Changes to a minibinder against an Actinomycetes multicopper oxidase

The target was a multicopper oxidase family protein from Actinomycetes.

Target sequence: MVDGLKRYLPSGLRDITERLIALKDFQVKKGAIPTANIDSGAPTTRTVNGLVNPVISIRPGETQLWRLANIGADIAYNVQLQGSRFTVLAQDANPVDRTWSDEALLMPPGSRFDVLVQGPPEGRTRLITTAYSTGPGGDSYPETTLATLVSSGSPVRQAAIPADFAEIDDLSHDPVAQRRTITFSENDQTNQFFINGKQWAADRIDVRAKLNTTEEWVIRNVSDEQHTFHVHVNDFQLMSVNGNPYHFRGWQDTVQLPVHGEVVIRMRFRNFTGKYPYHCHILNHEDNGMMANIEVVP

Starting binder sequence: GEEEMLEKIVEKLREFGYSEEEIREVVEELRRIFDGYEGKDPDEREKALIEALDYMFEYFDLYEVEVLFDIIIENL

All structures and outcomes here were predicted by a model rather than measured, and real binding may differ.

The first design made Leu49Val + Ile50Tyr in helix 3 of the starting binder, which served as the parent (the best design so far). Leu49 had grazed target Leu20, and Ile50 had packed against target Leu20 and Arg67. Interaction was predicted to be disfavoured. Tyr50 hydrogen-bonded to the target backbone at Glu18 and Leu20, but the binder shifted, and its Asp43 and Glu46 lost their salt bridges to target Arg19. That loss probably outweighed the new bonds.

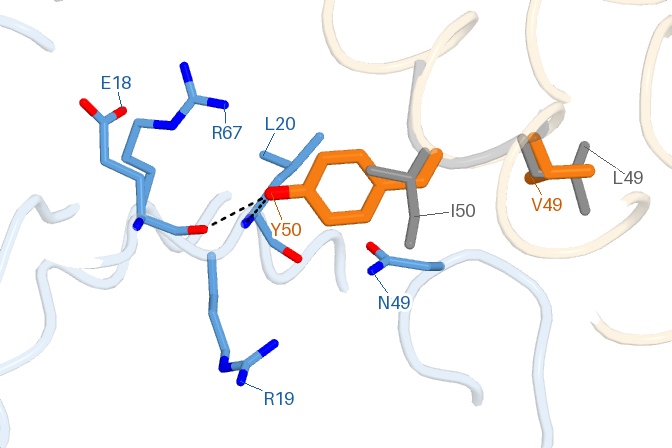
Leu49Val + Ile50Tyr near target Glu18, Arg19 and Leu20, with the parent overlaid on the new pose, old side chains gray, new ones orange and target residues blue. The close-ups each come from a single predicted structure, whose polar contacts are dashed; the text counts only contacts that most of the models share.

Glu46Trp + Leu53Tyr + Asp54Glu + Asp70Trp came next. Glu46 had held target Arg19 and the Leu20 backbone, Leu53 and Asp54 had touched target Met1, and Asp70 had paired with target Lys24. The computed outcome was a large loss of binding. The binder could not be placed reliably, perhaps because bulky tryptophans had replaced acids that anchored helices 3 and 4.

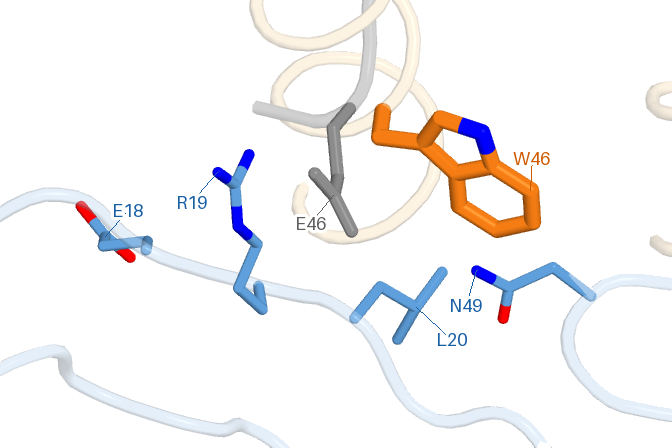
Glu46Trp, overlaid on the parent's pose, near target Arg19 and Leu20.

Glu46Thr + Asp54Asn + Leu62Glu + Tyr63Gln altered the same helix 3 acids, along with Leu62, nestled among target Ile71, Ala73, Pro109, Gly110 and His281, and Tyr63, which lay against target Leu283. The complex was predicted to be much less stable. No dependable arrangement emerged, though a charge in the largely nonpolar site of Leu62 would plausibly be costly.

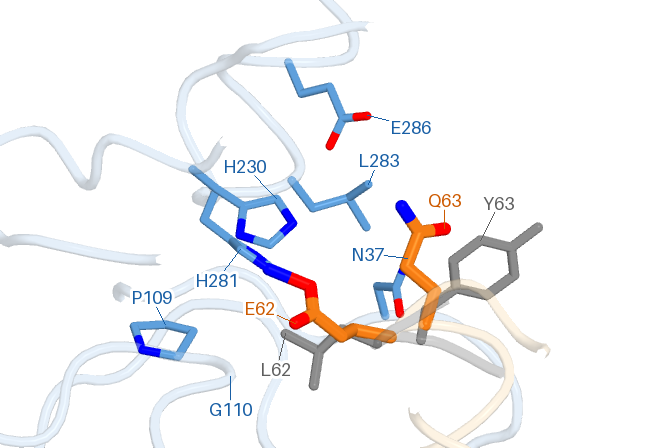
Leu62Glu + Tyr63Gln near target Pro109, His281 and Leu283.

Glu46Val + Ile50Asn + Leu62Phe + Glu66Ile replaced residues touching target Arg19, Leu20, Ile71 and Lys24, respectively. The model suggested far looser binding than the parent's and left the binder's position uncertain. Removing salt-bridging acids and making position 50 polar could both have contributed.

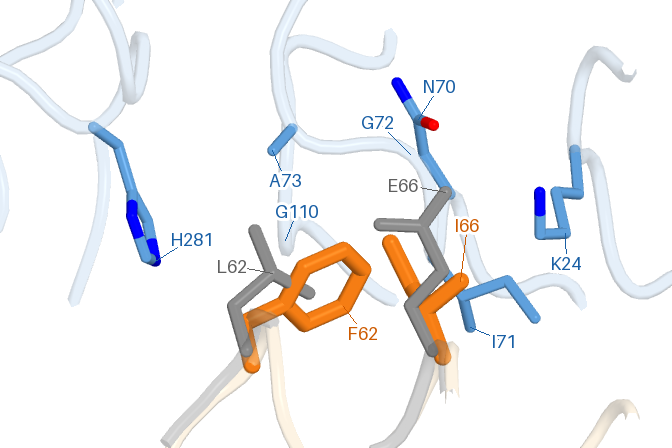
Leu62Phe + Glu66Ile, overlaid on the parent's pose, near target Lys24, Ile71 and His281.

In Ile50Met + Leu53Arg, the isoleucine had rested on target Leu20 and Arg67, and the leucine on target Met1 and Ile71. Interaction was expected to be strongly disfavoured. There was no trustworthy structure to inspect, but arginine may have brought an unpaired charge onto a hydrophobic surface.

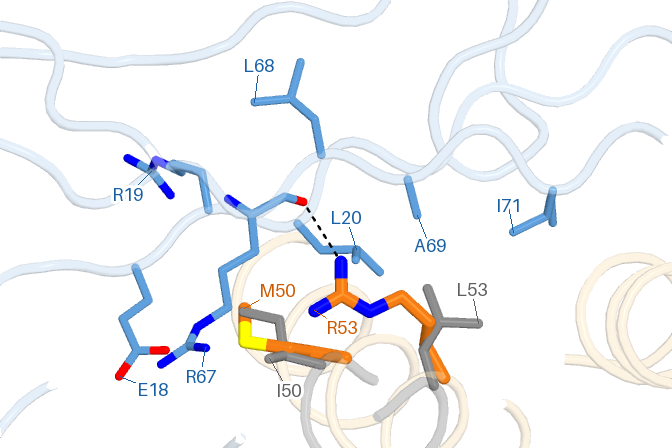
Ile50Met + Leu53Arg near target Leu20, Arg67 and Ile71.

Leu62Pro + Ile73Val changed helix 4, where Leu62 had filled the site between target Ile71 and His281 and Ile73 had brushed target Asn49. The predicted result was a large loss of binding. Of the leucine's partners, Pro62 kept only His281, while Val73 met target Gly50 and the binder shifted. Proline probably reached too little of the site.

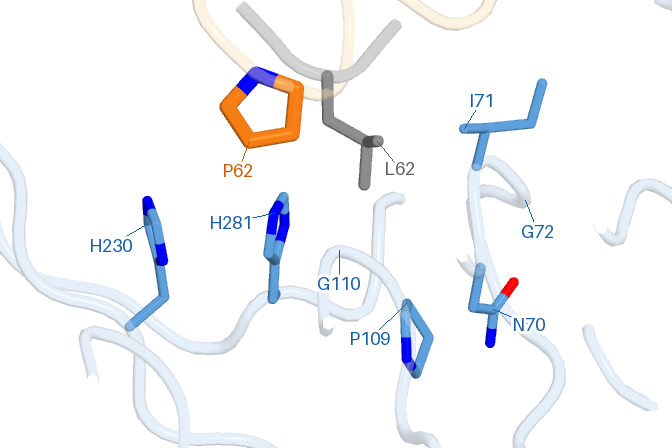
Leu62Pro near target Ile71, Pro109 and His281.

Glu46Ser + Asp70Glu exchanged the acids paired with target Arg19 and Lys24. The modelled complex was less stable. Glu70 preserved the contacts with target Lys24 and Phe26, and Ser46 still hydrogen-bonded to the target Leu20 backbone but no longer engaged Arg19. That missing salt bridge seemed the likelier cause, despite a new one between binder Asp54 and target Arg67.

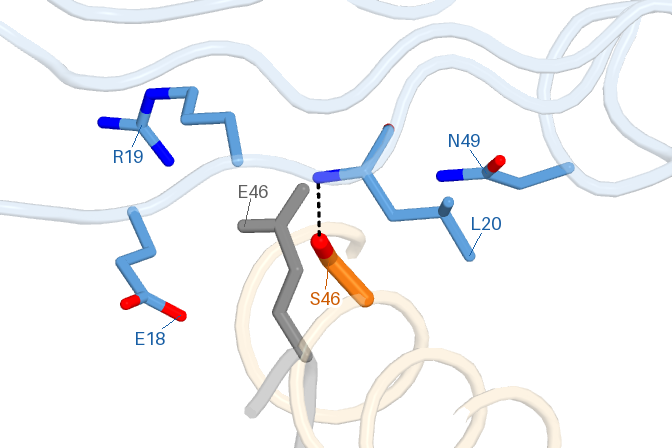
Glu46Ser near target Arg19 and Leu20.

Before Glu66Asp + Ile73Lys, Glu66 had paired with target Lys24 while lying near the like-charged Asp25, and Ile73 had just reached target Asn49. Modelling suggested that the changes greatly loosened binding. No clear placement resulted. Aspartate may have been too short for the salt bridge, or lysine unsuited to position 73.

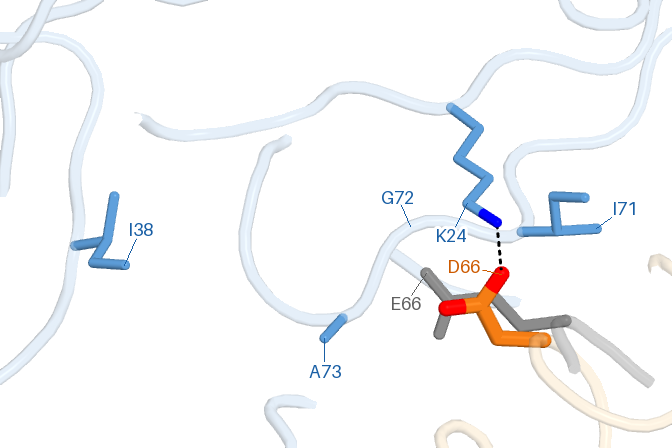
Glu66Asp near target Lys24 and Ile71.

Glu46Lys + Phe57Glu reversed the charge facing target Arg19 and replaced a ring that had covered target Ala69, Ile71 and Arg112. Interaction was predicted to be heavily disfavoured. The model found no convincing complex, plausibly because Lys46 repelled the arginine and glutamate could not reproduce the ring's packing.

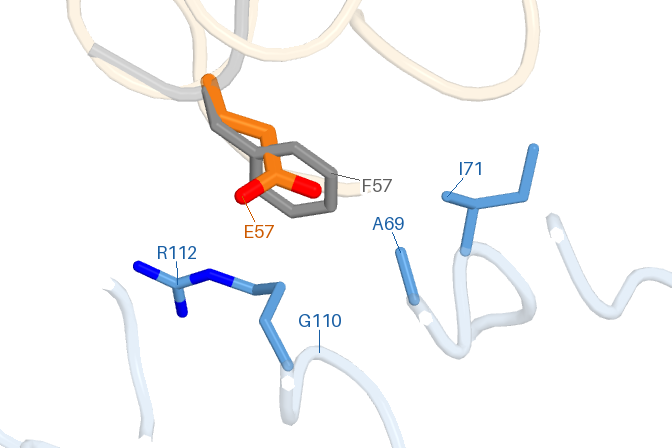
Phe57Glu, overlaid on the parent's pose, near target Ala69, Ile71 and Arg112.

Glu46Thr + Leu62Ser + Tyr63Gln + Glu66Gln put neutral polar groups where the parent had contacted target Arg19, Ile71, Leu283 and Lys24, respectively. The outcome was a steep drop in predicted binding. The geometry was unresolved, but charge pairing and hydrophobic packing were probably weakened together.

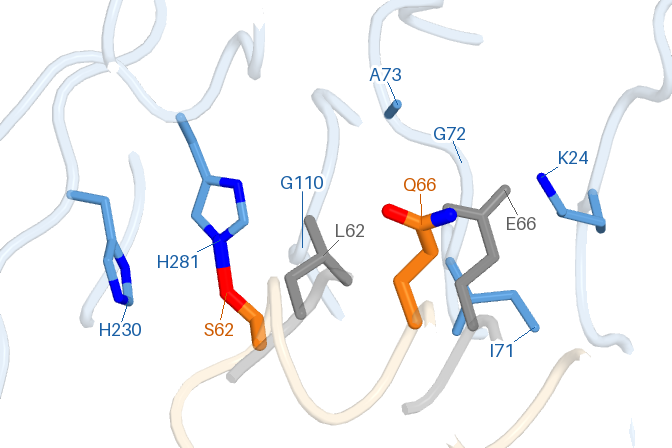
Leu62Ser + Glu66Gln near target Lys24, Ile71 and His281.

Val10Ala + Lys47Leu changed a helix 1 valine with no lasting target contact and a helix 3 lysine close to target Lys6. The complex was predicted to be more stable, and this design became the parent. Leu47 packed against target Glu18, while Ala10 stayed off the interface. Trading repulsion between lysines for packing was the likely benefit, although the changes were not tested separately.

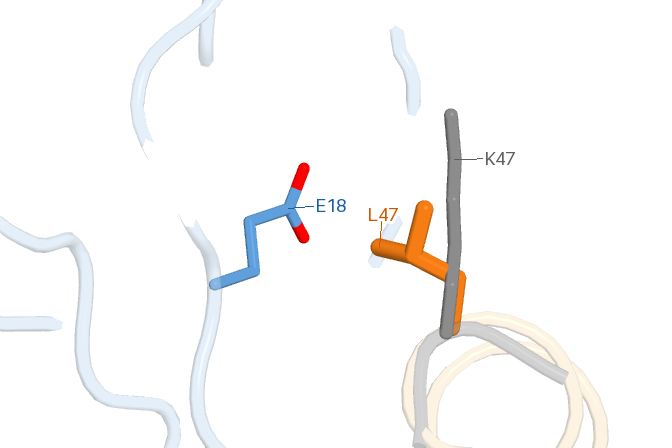
Lys47Leu beside target Glu18.

Gly39Asn + Val67His changed a loop residue and a helix 4 residue, neither of which had consistently touched the target. The model suggested tighter binding, and both changes were carried forward. His67 lightly touched target Ala36, and Asn39 found no regular partner, so the contacts did little to explain the gain.

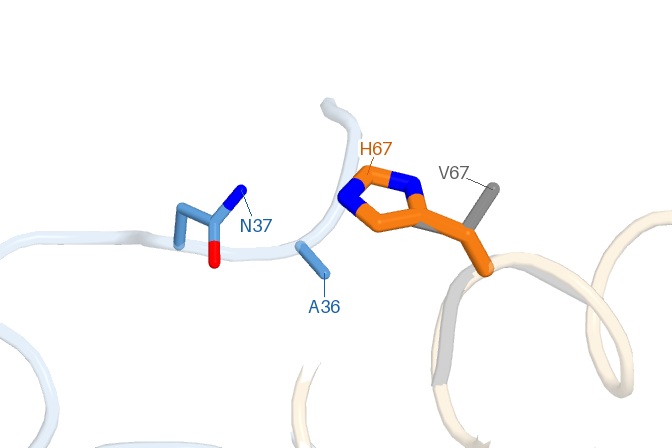
Val67His near target Ala36 and Asn37.

Ile50Ala + Met56Leu + Leu62Tyr + His67Glu followed. Ile50 had lain against target Glu18, Leu20 and Arg67, Leu62 had occupied its site by target Ile71, His67 had grazed target Ala36, and Met56 had been off the interface. Interaction was computed to be strongly disfavoured. The binder docked differently, with Tyr62 against target Met1 and Arg112 and Ala50 scarcely reaching target Leu20. Alanine was probably too small and tyrosine too large for the original fit.

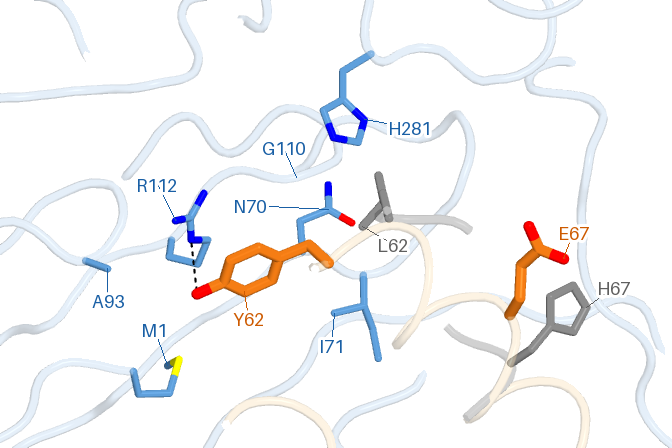
Leu62Tyr + His67Glu with target Met1, Ile71, Arg112 and His281.

Leu53Phe + Asp61Lys + Tyr63Asn + His67Ile replaced the leucine on target Met1 and Ile71, the tyrosine on target Leu283, and residues skimming target His232 and Ala36. The predicted outcome was a large loss of binding. Phe53 settled against target Leu20, Ala69 and Ile71, but the other new residues made no persistent contact. Losing the tyrosine's packing may have contributed.

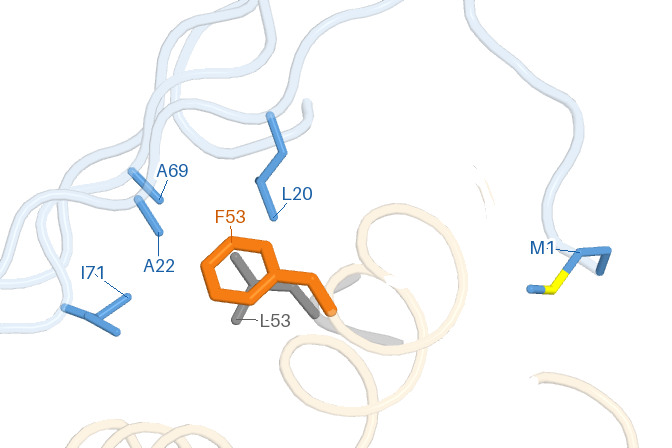
Leu53Phe near target Leu20, Ala69 and Ile71.

In Leu47Lys + Leu62Ile + Val65Ile + His67Ala, Leu47 had touched target Glu18, and Leu62 target Ile71, Pro109, Gly110 and His281. Val65 and His67 had only brushed target Ile71 and Ala36. The complex was expected to be less stable. Lys47 again sat near target Lys6, Ile62 missed Pro109, and Ala67 lost touch with the target. Restored repulsion and a poorer fit at position 62 were both plausible causes.

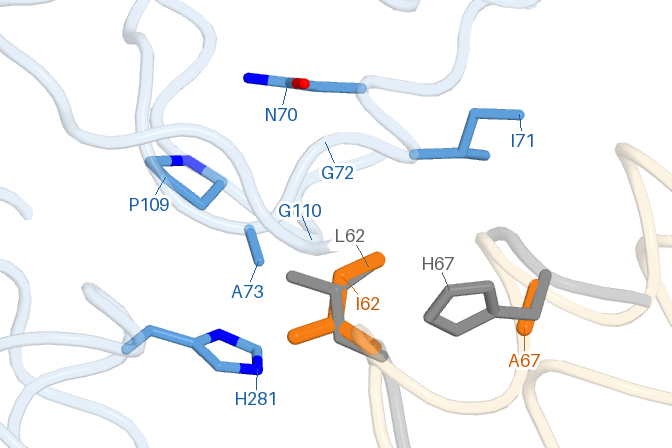
Leu62Ile + His67Ala with target Ile71, Pro109 and His281.

Glu46Asp + Asp54His + Phe57Asp + Asp61Gln changed the partners of target Arg19, Met1, the patch around Ile71 and Arg112, and, marginally, His232. The model suggested much looser binding and settled on no reliable orientation. An acid probably substituted poorly for the Phe57 ring, and Asp46 may have lacked glutamate's reach.

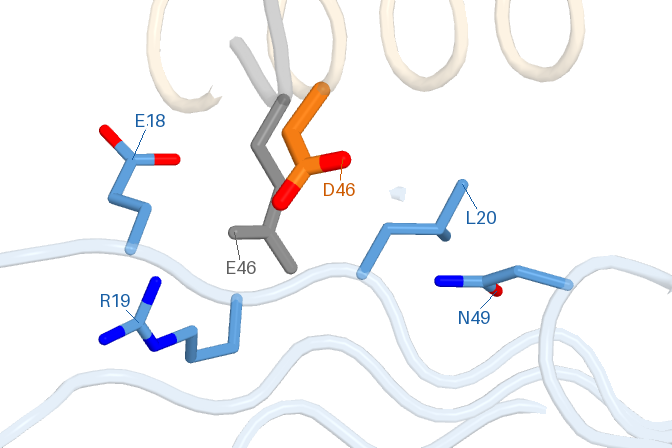
Glu46Asp near target Arg19 and Leu20.

Glu28Arg + Leu30Phe + Leu53Met + Asp61Glu altered helix 2 residues outside the interface, the leucine on target Met1 and Ile71, and the aspartate grazing target His232. Interaction was predicted to be favoured, and the changes were kept. Met53 lay against target Leu20 and Ile71, while Glu61 still only grazed His232. Binder Val65 and Phe69 gained packing against target Ile71 and Asn49, respectively. Flexible methionine may have let the helices seat better, but its contribution was not isolated.

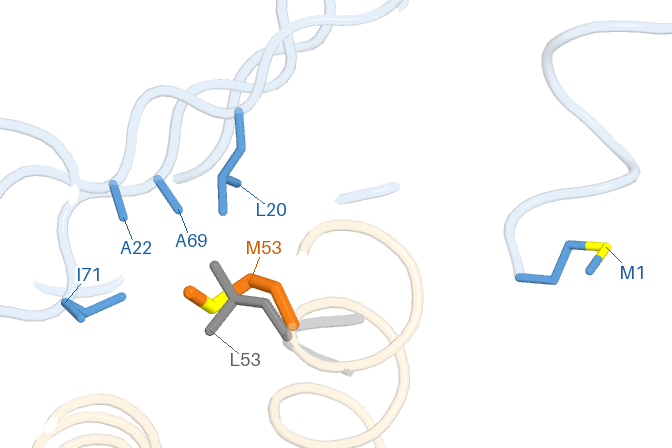
Leu53Met near target Met1, Leu20 and Ile71.

That design was the best overall, with far better predicted binding than the start and a confidently modelled interface. It carried Val10Ala + Glu28Arg + Leu30Phe + Gly39Asn + Lys47Leu + Leu53Met + Asp61Glu + Val67His.

Final binder sequence: GEEEMLEKIAEKLREFGYSEEEIREVVREFRRIFDGYENKDPDERELALIEAMDYMFEYFELYEVEHLFDIIIENL

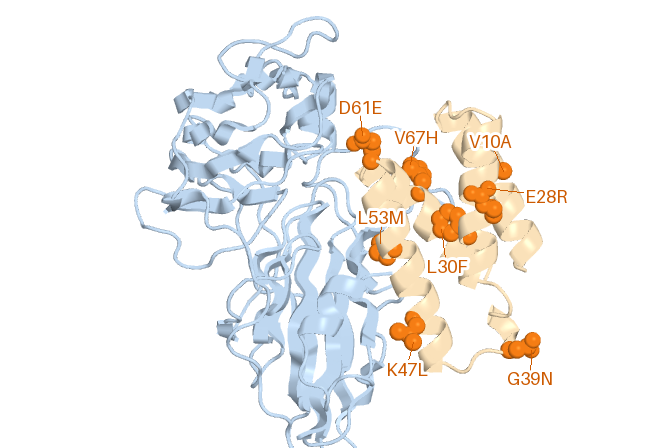
The final complex, with the target pale blue, the binder pale orange and side chains differing from the start as orange spheres.

Taken together, the predictions favoured a hydrophobic face on binder helices 3 and 4, centred on target Leu20 and Ile71. Binder Ile50, Met53, Phe57, Val65 and Phe69 covered this surface, Leu62 fitted the site by target Pro109 and His281, and Tyr63 rested on target Leu283. Acids flanked that face, with binder Asp43 and Glu46 pairing with target Arg19, and binder Glu66 and Asp70 with target Lys24. At binder position 47, designs with leucine fared better than those placing lysine near target Lys6.

The predictions argued against removing or shortening binder Glu46 or Glu66, putting charges at 53, 57 or 62, placing an aromatic ring at 53, or trading Tyr63 for a smaller polar residue. Every design that replaced Ile50 or Leu62 also fared worse. Because changes always came in groups, these preferences remained inferences about the individual positions.